The target was a helix-turn-helix transcriptional regulator from Megamonas, or possibly one domain of it. Its site spanned a helical face and adjoining strands and loops rich in lysine.

Target sequence: MSRLQVFILAELNVAQAFKKVRGITVKELADRIPIKSPVDTVYRNIKILIDEGFVEKGIKVGKSDSYYITEAGIVALKKEKN

Starting antibody Fv: VH: QVQLQESGPGLVKPSETLSLTCTVSGGSISSSSYSWGWIRQPPGKGLEWIGSILSSRNTDYNPSLKSRVTISVDTSKNQFSLKMNSMTAADTAVYYCAREDDYYDYSRGYYITAPFAYWGQGTLVTVSS VL: QSALTQPPSVSGAPGQRVAISCTGSSADLSDSSSVHWYQQLPRTAPKLLIYGDDLRPSGVPDRFSGSQSGTSASLVITGLQPEDEADYFCQSVPSGSNDVVFGTGTKVTVL

The two are predicted to dock like this:
């Protein structure tokens, strides 16, 4: 996983975004992760994390899609943190 | 560019299962960059969203149809499919497959959700005994 | 069963302005919903005309414009052309679910 992908998973975990109804938008993630990254870069990395089974699409929040971390994503995050 | 083509039977008997396939060319279905949808249109009537699939674990369905609909992906054939159980005459319609495109609104700072930018030509499914 | 309400038909002479309303319950259409519009020419598939309430895809003339406020959205066609004779559908993407809701459709007739 890239450094940005680890930050995305960590932020989803801290926010307790573990279920479809608790998803976090790309804009909120981009604002909250500790590395400054354009919203479209965060979005592309979320799509990669979905392909890997670590993130899933949540419900719509306002006019935006939201995302949450899966159990596999939590396991992958723990491996990156030692 | 990307092209979508519906295929499947044009006639289905009442109570049977409809099975349709959408074949994608000029692009790949194997990534989660796009969602893929099924929309139907009864003759002379409006559009009805059936459901959309982003990945095998990310599928959304119209609540009124959810109990009898399954959408799936076959990445090896670059296809996605619709199965709809318990067909009735009210299900007679043109069935479209479509791709949801990924549009970013720079002025508002978010991605636009669920615009269907590319459509197949549609296939008429008639439910008749 | 749930659908956005549109007028069944509107008409105008070439060069005129027509407007198509799209209304729904607050659950189906609100200030937190995205609205898209589609043009469907006779015997063809729908074509994306307006997305994100008011944005035009490449190739759509600027005489097509969209807006949304509250439980209502509107598509406006200025400078009406004979080729604009088609069915027009709104679509809402409501907040709080992953549902997609289409309108009942409006036939535009060019006189």
């Amino acid at each position: 996983m890239s450094r940005l992908q680890v930050f995305i998973l960590a932020e989803l975990n801290v926010a307790q975004a573990f279920k479809k109804v608790r998803g976090i938008t790309v804009k909120e993630l981009a604002d909250r992760i500790p590395i400054k990254s354009p919203v479209d870069t965060v979005y592309r990395n979320i799509k990669i994390l979905i392909d890997e089974g670590f993130v899933e699409k949540g419900i719509k929040v306002g006019k935006s899609d939201s995302y949450y971390i899966t159990e596999a994503g939590i396991v992958a995050l723990k491996k990156e943190k030692n | 560019q990307v092209q979508l083509q519906e295929s499947g039977p044009g006639l289905v008997k009442p109570s049977e299962t409809l099975s349709l396939t959408c074949t994608v060319s000029g692009g790949s279905i194997s990534s989660s960059s796009y969602s893929w949808g099924w929309i139907r249109q009864p003759p002379g009537k409006g559009l009805e969203w059936i459901g959309s699939i982003l990945s095998s674990r990310n599928t959304d369905y119209n609540p009124s149809l959810k109990s009898r609909v399954t959408i799936s992906v076959d990445t090896s054939k670059n296809q996605f499919s619709l199965k709809m159980n318990s067909m009735t005459a009210a299900d007679t319609a043109v069935y479209y497959c479509a791709r949801e495109d990924d549009y970013y609104d720079y002025s508002r700072g978010y991605y636009i959700t669920a615009p269907f930018a590319y459509w197949g030509q549609g296939t008429l499914v008639t439910v008749s005994s | 069963q749930s659908a956005l309400t549109q007028p069944p038909s509107v008409s105008g002479a070439p060069g005129q302005r027509v407007a198509i309303s799209c209304t729904g319950s607050s659950a189906d259409l609100s200030d937190s919903s995205s609205v898209h519009w589609y043009q469907q020419l006779p015997r063809t598939a729908p074509k994306l005309l307006i997305y994100g309430d008011d944005l035009r895809p490449s190739g759509v003339p600027d005489r097509f414009s969209g807006s949304q406020s509250g439980t209502s959205a509107s598509l406006v066609i200025t400078g009406l052309q004979p080729e604009d004779e088609a069915d027009y559908f709104c679509q809402s993407v409501p907040s709080g679910s992953n549902d997609v809701v289409f309108g009942t459709g409006t036939k535009v007739t060019v006189l």

All structures and binding effects described here came from computation, not measurement. Numbering is sequential along each chain. Binder residues are marked heavy or light, and unmarked residues belong to the target.

## Variant 1

Heavy Y111->F removed the hydroxyl from a ring lying against V39, D40 and Y43. It came with heavy S31->T, heavy T59->F and light S32->T, at positions that grazed D51, K20 and G62/K63, respectively. The variant gave approximate parity in predicted affinity, and the starting design remained the current lead.

Heavy F111 lay against K63 instead, and the heavy F59 backbone hydrogen-bonded to K20. Gains and losses in contact may have balanced.

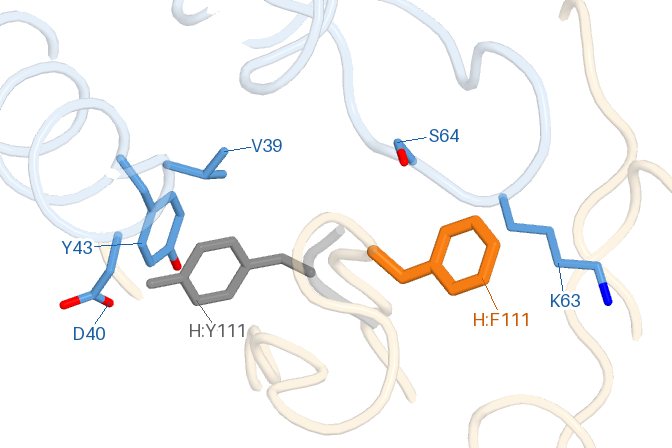
Heavy Y111->F with V39, D40, Y43 and K63, showing the old side chain in gray, the new one in orange and target residues in blue. Here and below, any dashes link polar atoms that lie close in one sampled model; the description keeps to bonds found in a majority of the models.

## Variant 2

Heavy L54->F replaced a leucine resting on I50 and K57. With this substitution, predicted engagement was enhanced, and the variant became the current lead.

The phenylalanine kept those contacts and also reached E56. Heavy S32 exchanged its backbone hydrogen bond to D51 for a bond to the K47 backbone, while heavy S35 bonded to K57 and heavy N58 to K20. The broader ring probably covered I50 and the aliphatic parts of E56 and K57 more fully.

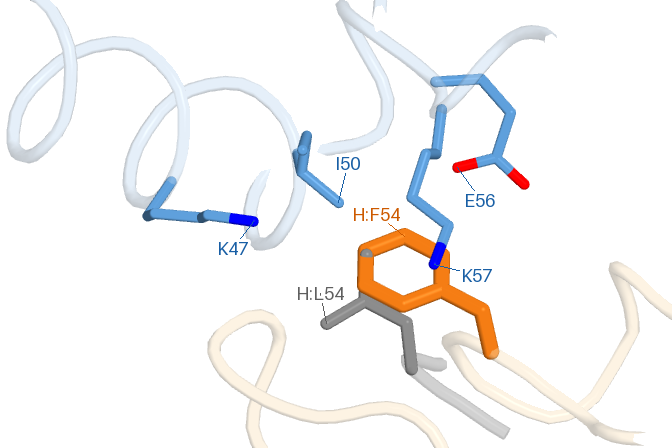
Heavy L54->F with K47, I50, E56 and K57.

## Variant 3

Heavy F54->D replaced the ring on I50, E56 and K57, while heavy D60->W and light D53->Q removed salt-bridge partners of K20 and K63. Light S32->Q altered a marginal contact with G62 and K63. Relative to the current lead, predicted affinity was greatly lowered.

The binder adopted a different pose, with heavy D54 only brushing K20, heavy W60 against K19, light Q32 bonded through its backbone to Q16, and light Q53 disengaged. Losing hydrophobic cover and charge pairing together plausibly undid the original arrangement.

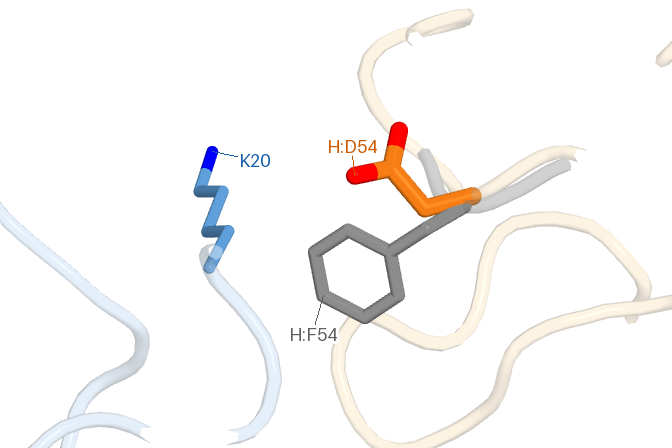
Heavy F54->D with K20, the old binder superimposed on the new pose.

## Variant 4

Heavy F54->Y added a hydroxyl to the same ring, and heavy S32->G removed a side chain that touched I50 and hydrogen-bonded to K47 and D51. Heavy S30->L changed a peripheral residue near D51, and light S97->Y one paired with the K60 backbone. The variant gave a large loss in predicted affinity.

No reliable binding geometry emerged. Lost serine bonds or added bulk may have contributed, so tyrosine at heavy 54 could not be judged separately.

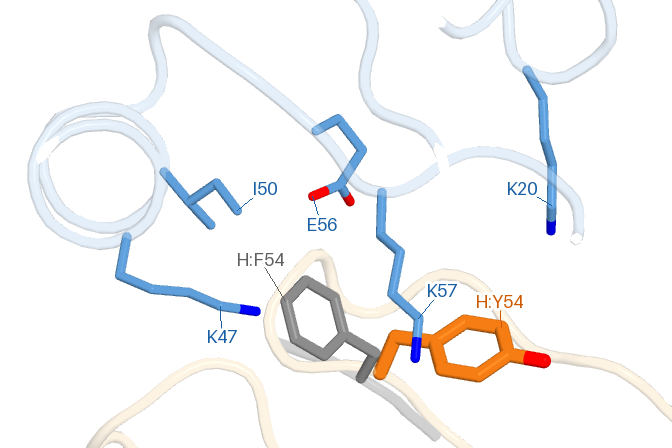
Heavy F54->Y with I50, E56 and K57, the variant superimposed on the earlier pose.

## Variant 5

Light S95->R and light N98->Y replaced residues hydrogen-bonded to the target backbone, the first at G62 and the second at G58 and K60. Heavy Y104->N removed a ring from V39, and light D31->Y changed a residue bordering K63. With these substitutions, predicted engagement was severely impaired.

The complex could not be modelled with confidence. Large side chains may have been hard to accommodate where light CDR3 ran close to the target backbone.

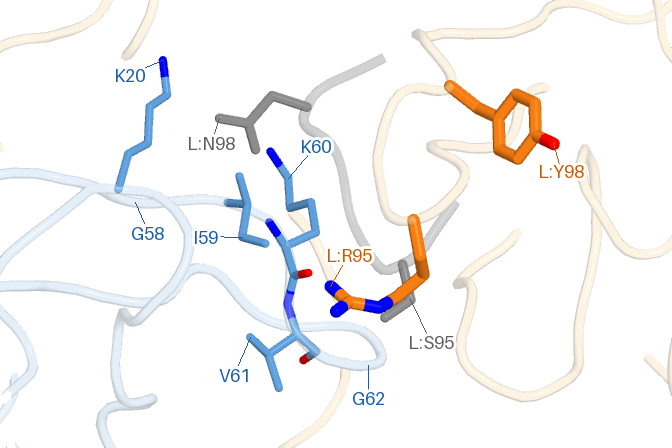
Light S95->R and light N98->Y with G58, I59, K60 and G62, the variant superimposed on the earlier pose.

## Variant 6

Heavy Y111->L replaced a tyrosine that contacted V39 and Y43 and hydrogen-bonded to D40 and S64. Heavy S32->R changed the serine beside K47, I50 and D51, while heavy S55->D and heavy T59->K lay at the fringe, near E56 and K20. Predicted affinity fell far below that of the current lead.

Placement of the binder was uncertain. The new charges at heavy 32, 55 and 59 could each have met a like charge, and leucine could not form side-chain hydrogen bonds.

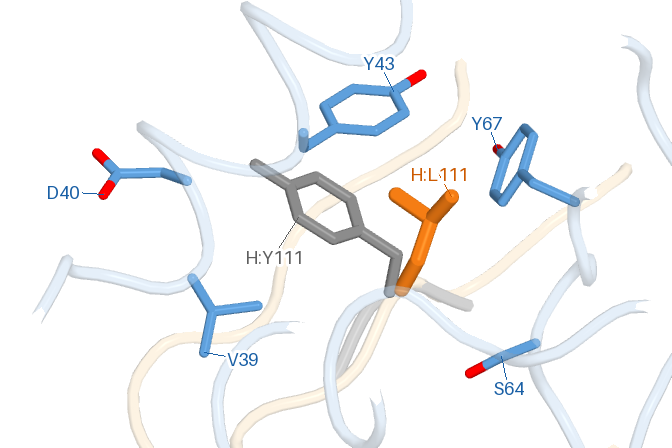
Heavy Y111->L with V39, D40, Y43 and S64.

## Variant 7

Heavy F54->V, heavy Y104->Q and heavy Y111->T removed rings from I50/E56/K57, V39 and V39/Y43, respectively. Heavy D102->Q neutralized an acid that hydrogen-bonded to Y43 but sat near the like-charged D65. The result was a large predicted loss of affinity.

The pose shifted, heavy V54 made no lasting contact, and heavy S32 lost its bonds to K47 and D51. The new heavy CDR3 residues all contacted Y43, and heavy T111 paired with the D65 backbone, but this apparently did not compensate for the lost aromatic surface.

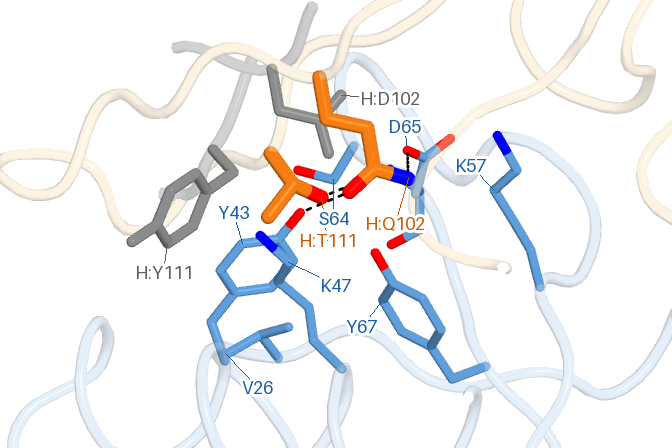
Heavy Y111->T and heavy D102->Q with Y43, S64 and D65.

## Variant 8

Light G96->F added a ring to a residue paired with the K60 backbone, and light S95->T branched the serine bonded to G62. Heavy D60->E lengthened the salt-bridge partner of K20, and light S34->D placed an acid near K63. Engagement was predicted to be greatly impaired.

No dependable pose was found. Glycine permits close approach and unusual backbone angles, so phenylalanine may have distorted the loop, although its effect was not isolated.

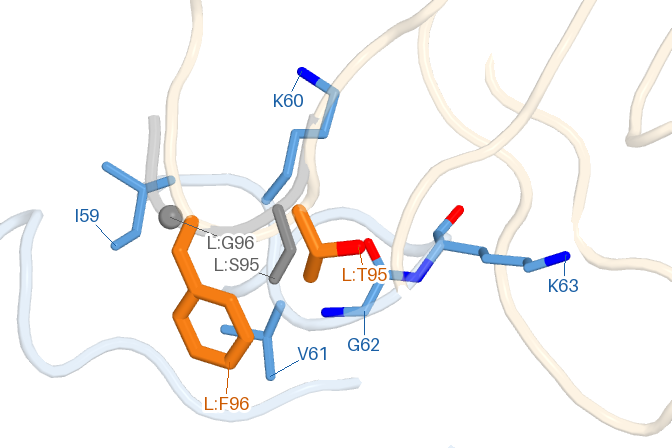
Light G96->F and light S95->T with K60, V61 and G62, the variant superimposed on the earlier pose.

## Variant 9

Light P94->G changed a proline that only skimmed K60. Compared with the current lead, predicted affinity was sharply lowered.

The model no longer settled on a credible complex, which direct contacts did not explain. Proline restricts the backbone and may have held light CDR3 in shape for its neighbors' hydrogen bonds.

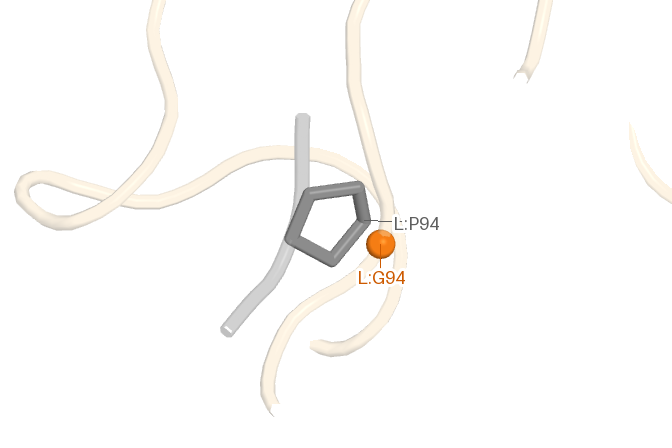
Light P94->G, with no target residue close enough to be drawn.

## Variant 10

Light N98->D replaced an amide that touched I59 and hydrogen-bonded to the G58 and K60 backbones and the K60 side chain. The variant gave a large loss in predicted affinity.

The aspartate gave up those contacts for a salt bridge with K20, and light S34 gained a bond to the K63 backbone. Asparagine can donate hydrogen bonds to backbone carbonyls, whereas a carboxylate cannot. That ability probably mattered more here than charge pairing, despite the surrounding lysines.

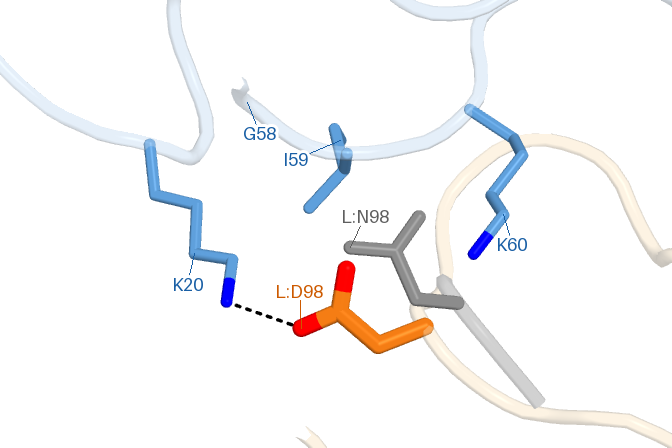
Light N98->D with K20, G58, I59 and K60.

## Variant 11

Heavy Y111->R replaced the tyrosine contacting V39, D40, Y43 and S64. Heavy R57->K and light D53->E altered the salt-bridge partners of E56 and K63, and heavy G109->Q lay at the edge of K27 and V39. Predicted engagement was enhanced, and all four substitutions entered the current lead.

Heavy R111 lay against Y43, hydrogen-bonded to it and formed a salt bridge with D65, despite the nearby positive charge of K57. Light E53 kept its salt bridge and added close contact with K63. Heavy K57 disengaged and heavy Q109 stayed peripheral, while heavy S33 took over bonding to K47 from heavy S32 and heavy Y106 met D40. The arginine and glutamate were plausible contributors, but neither was tested alone.

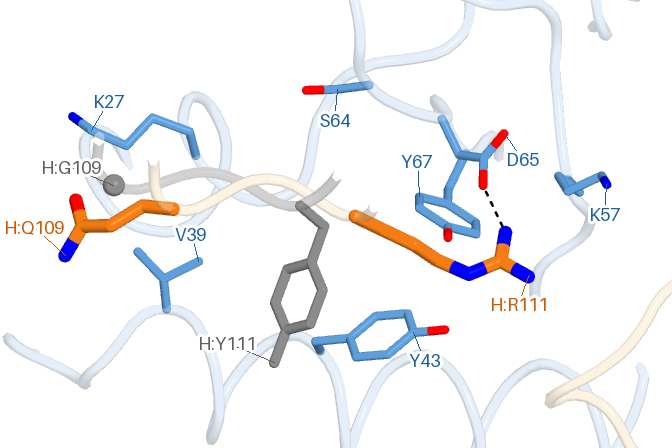
Heavy Y111->R and heavy G109->Q with K27, V39, Y43, K57 and D65.

## Variant 12

Heavy D102->W replaced an aspartate that touched and hydrogen-bonded to Y43. Relative to the current lead, predicted affinity was greatly lowered.

The binder could not be placed reliably. The indole may have been too large for a polar position beside Y43, which heavy R111 also contacted.

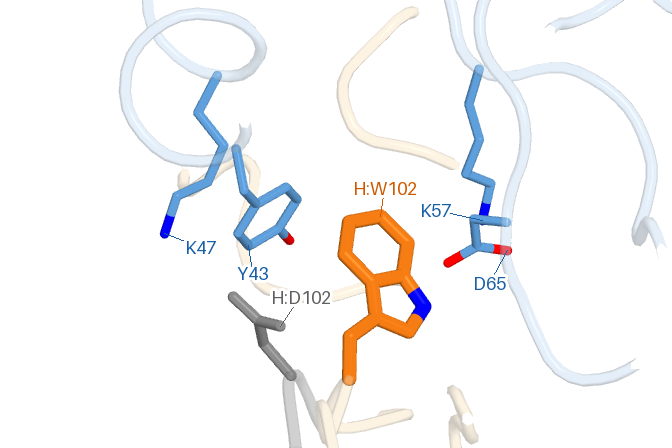
Heavy D102->W with Y43, K47, K57 and D65, the variant superimposed on the earlier pose.

## Variant 13

Heavy F54->I replaced the ring, which now rested on I50 and K57. The variant gave a loss in predicted affinity.

Isoleucine retained K57 but not I50. Heavy S32 and heavy S33 lost their bonds to D51 and K47, and heavy N58 eased away from E56, although heavy R111 gained contact with K63. Hydrophobicity alone appeared insufficient, probably because the shorter, branched side chain could not span the patch.

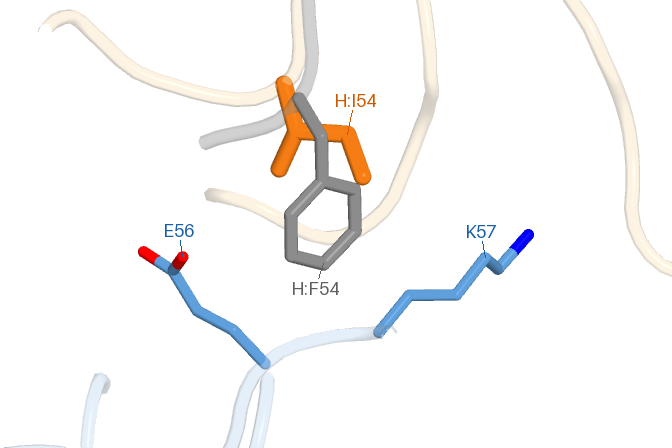
Heavy F54->I with E56 and K57, the old binder superimposed on the new pose.

## Variant 14

Heavy F54->Q put a polar residue at the I50/K57 contact, and light N98->Q lengthened the amide bonded to G58 and K60. Light S97->G changed a backbone partner of K60, and light S32->R a residue bordering G62 and K63. Predicted engagement was severely impaired.

Heavy Q54 only grazed K57. Light Q98 kept G58 and I59 but lost its bonds to K60, while light G97 preserved the backbone pairing and light R32 met G62. Lost hydrophobic cover and an overlong amide were both plausible causes.

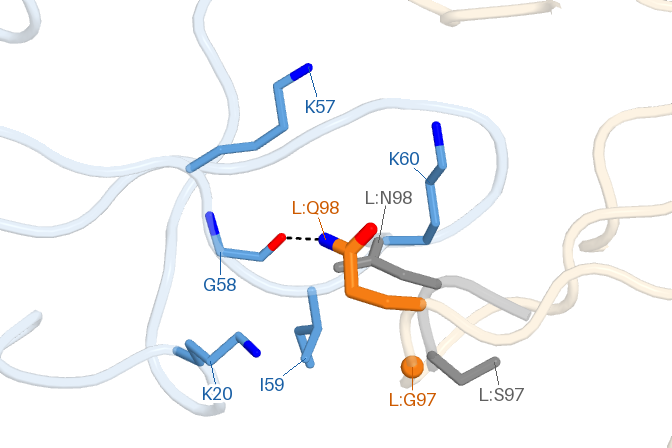
Light N98->Q and light S97->G with G58, I59 and K60.

## Variant 15

Heavy N58->L replaced an amide hydrogen-bonded to K20, E56 and the K57 backbone. Heavy S33->G and light S95->T changed serines bonded to K47 and G62, and light S34->G one lying near K63. Predicted affinity dropped far below that of the current lead.

No convincing pose resulted. Leucine and glycine could not supply the former side-chain hydrogen bonds, which may explain the loss.

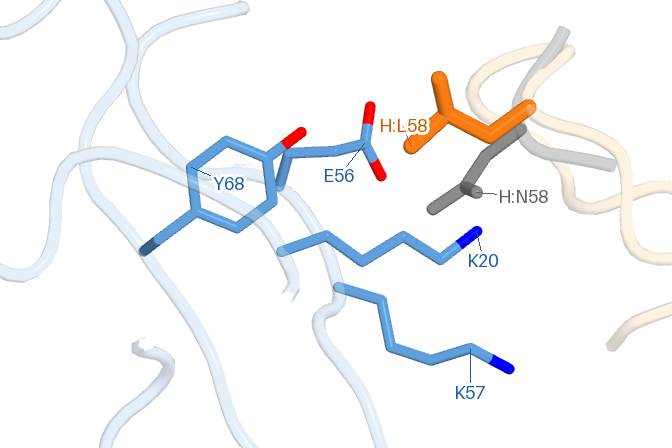
Heavy N58->L with K20, E56 and K57, the variant superimposed on the earlier pose.

## Final design and target preferences

Variant 11 was the best design overall, with a confidently modelled interface and better predicted binding than the start. It carried heavy L54->F, heavy R57->K, heavy G109->Q, heavy Y111->R and light D53->E.

Final sequence: VH: QVQLQESGPGLVKPSETLSLTCTVSGGSISSSSYSWGWIRQPPGKGLEWIGSIFSSKNTDYNPSLKSRVTISVDTSKNQFSLKMNSMTAADTAVYYCAREDDYYDYSRQYRITAPFAYWGQGTLVTVSS VL: QSALTQPPSVSGAPGQRVAISCTGSSADLSDSSSVHWYQQLPRTAPKLLIYGEDLRPSGVPDRFSGSQSGTSASLVITGLQPEDEADYFCQSVPSGSNDVVFGTGTKVTVL

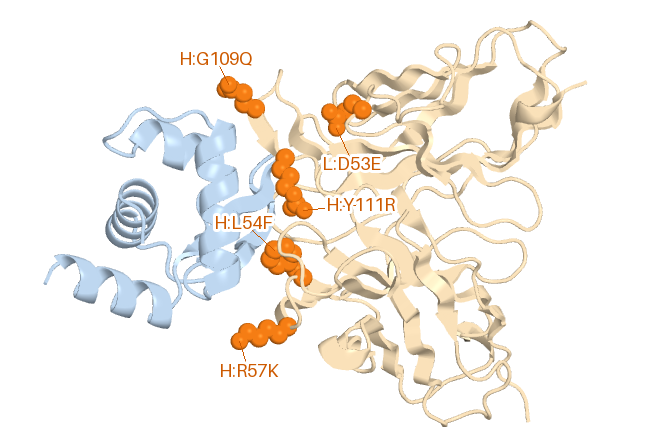
The final complex, with the target in pale blue, the binder in pale orange and side chains that differ from the start as orange spheres.

Single substitutions gave the clearest guidance. The predictions favored phenylalanine at heavy 54 over I50 and K57, a small polar residue such as aspartate at heavy 102 beside Y43, proline at light 94, and asparagine at light 98 to bond with the G58 and K60 backbones.

On less direct evidence, they favored arginine at heavy 111 against Y43 and D65, an aromatic at heavy 104 on V39, and acids at heavy 60 and light 53 facing K20 and K63. The best design also kept serines at heavy 32 and 33 for D51 and K47, asparagine at heavy 58 for K20, E56 and K57, and small residues at light 95 to 97 along K60 to G62.

The predictions argued against shrinking heavy 54, placing a large ring at heavy 102, loosening or crowding light CDR3, and trading hydrogen bonds to the target backbone for a salt bridge.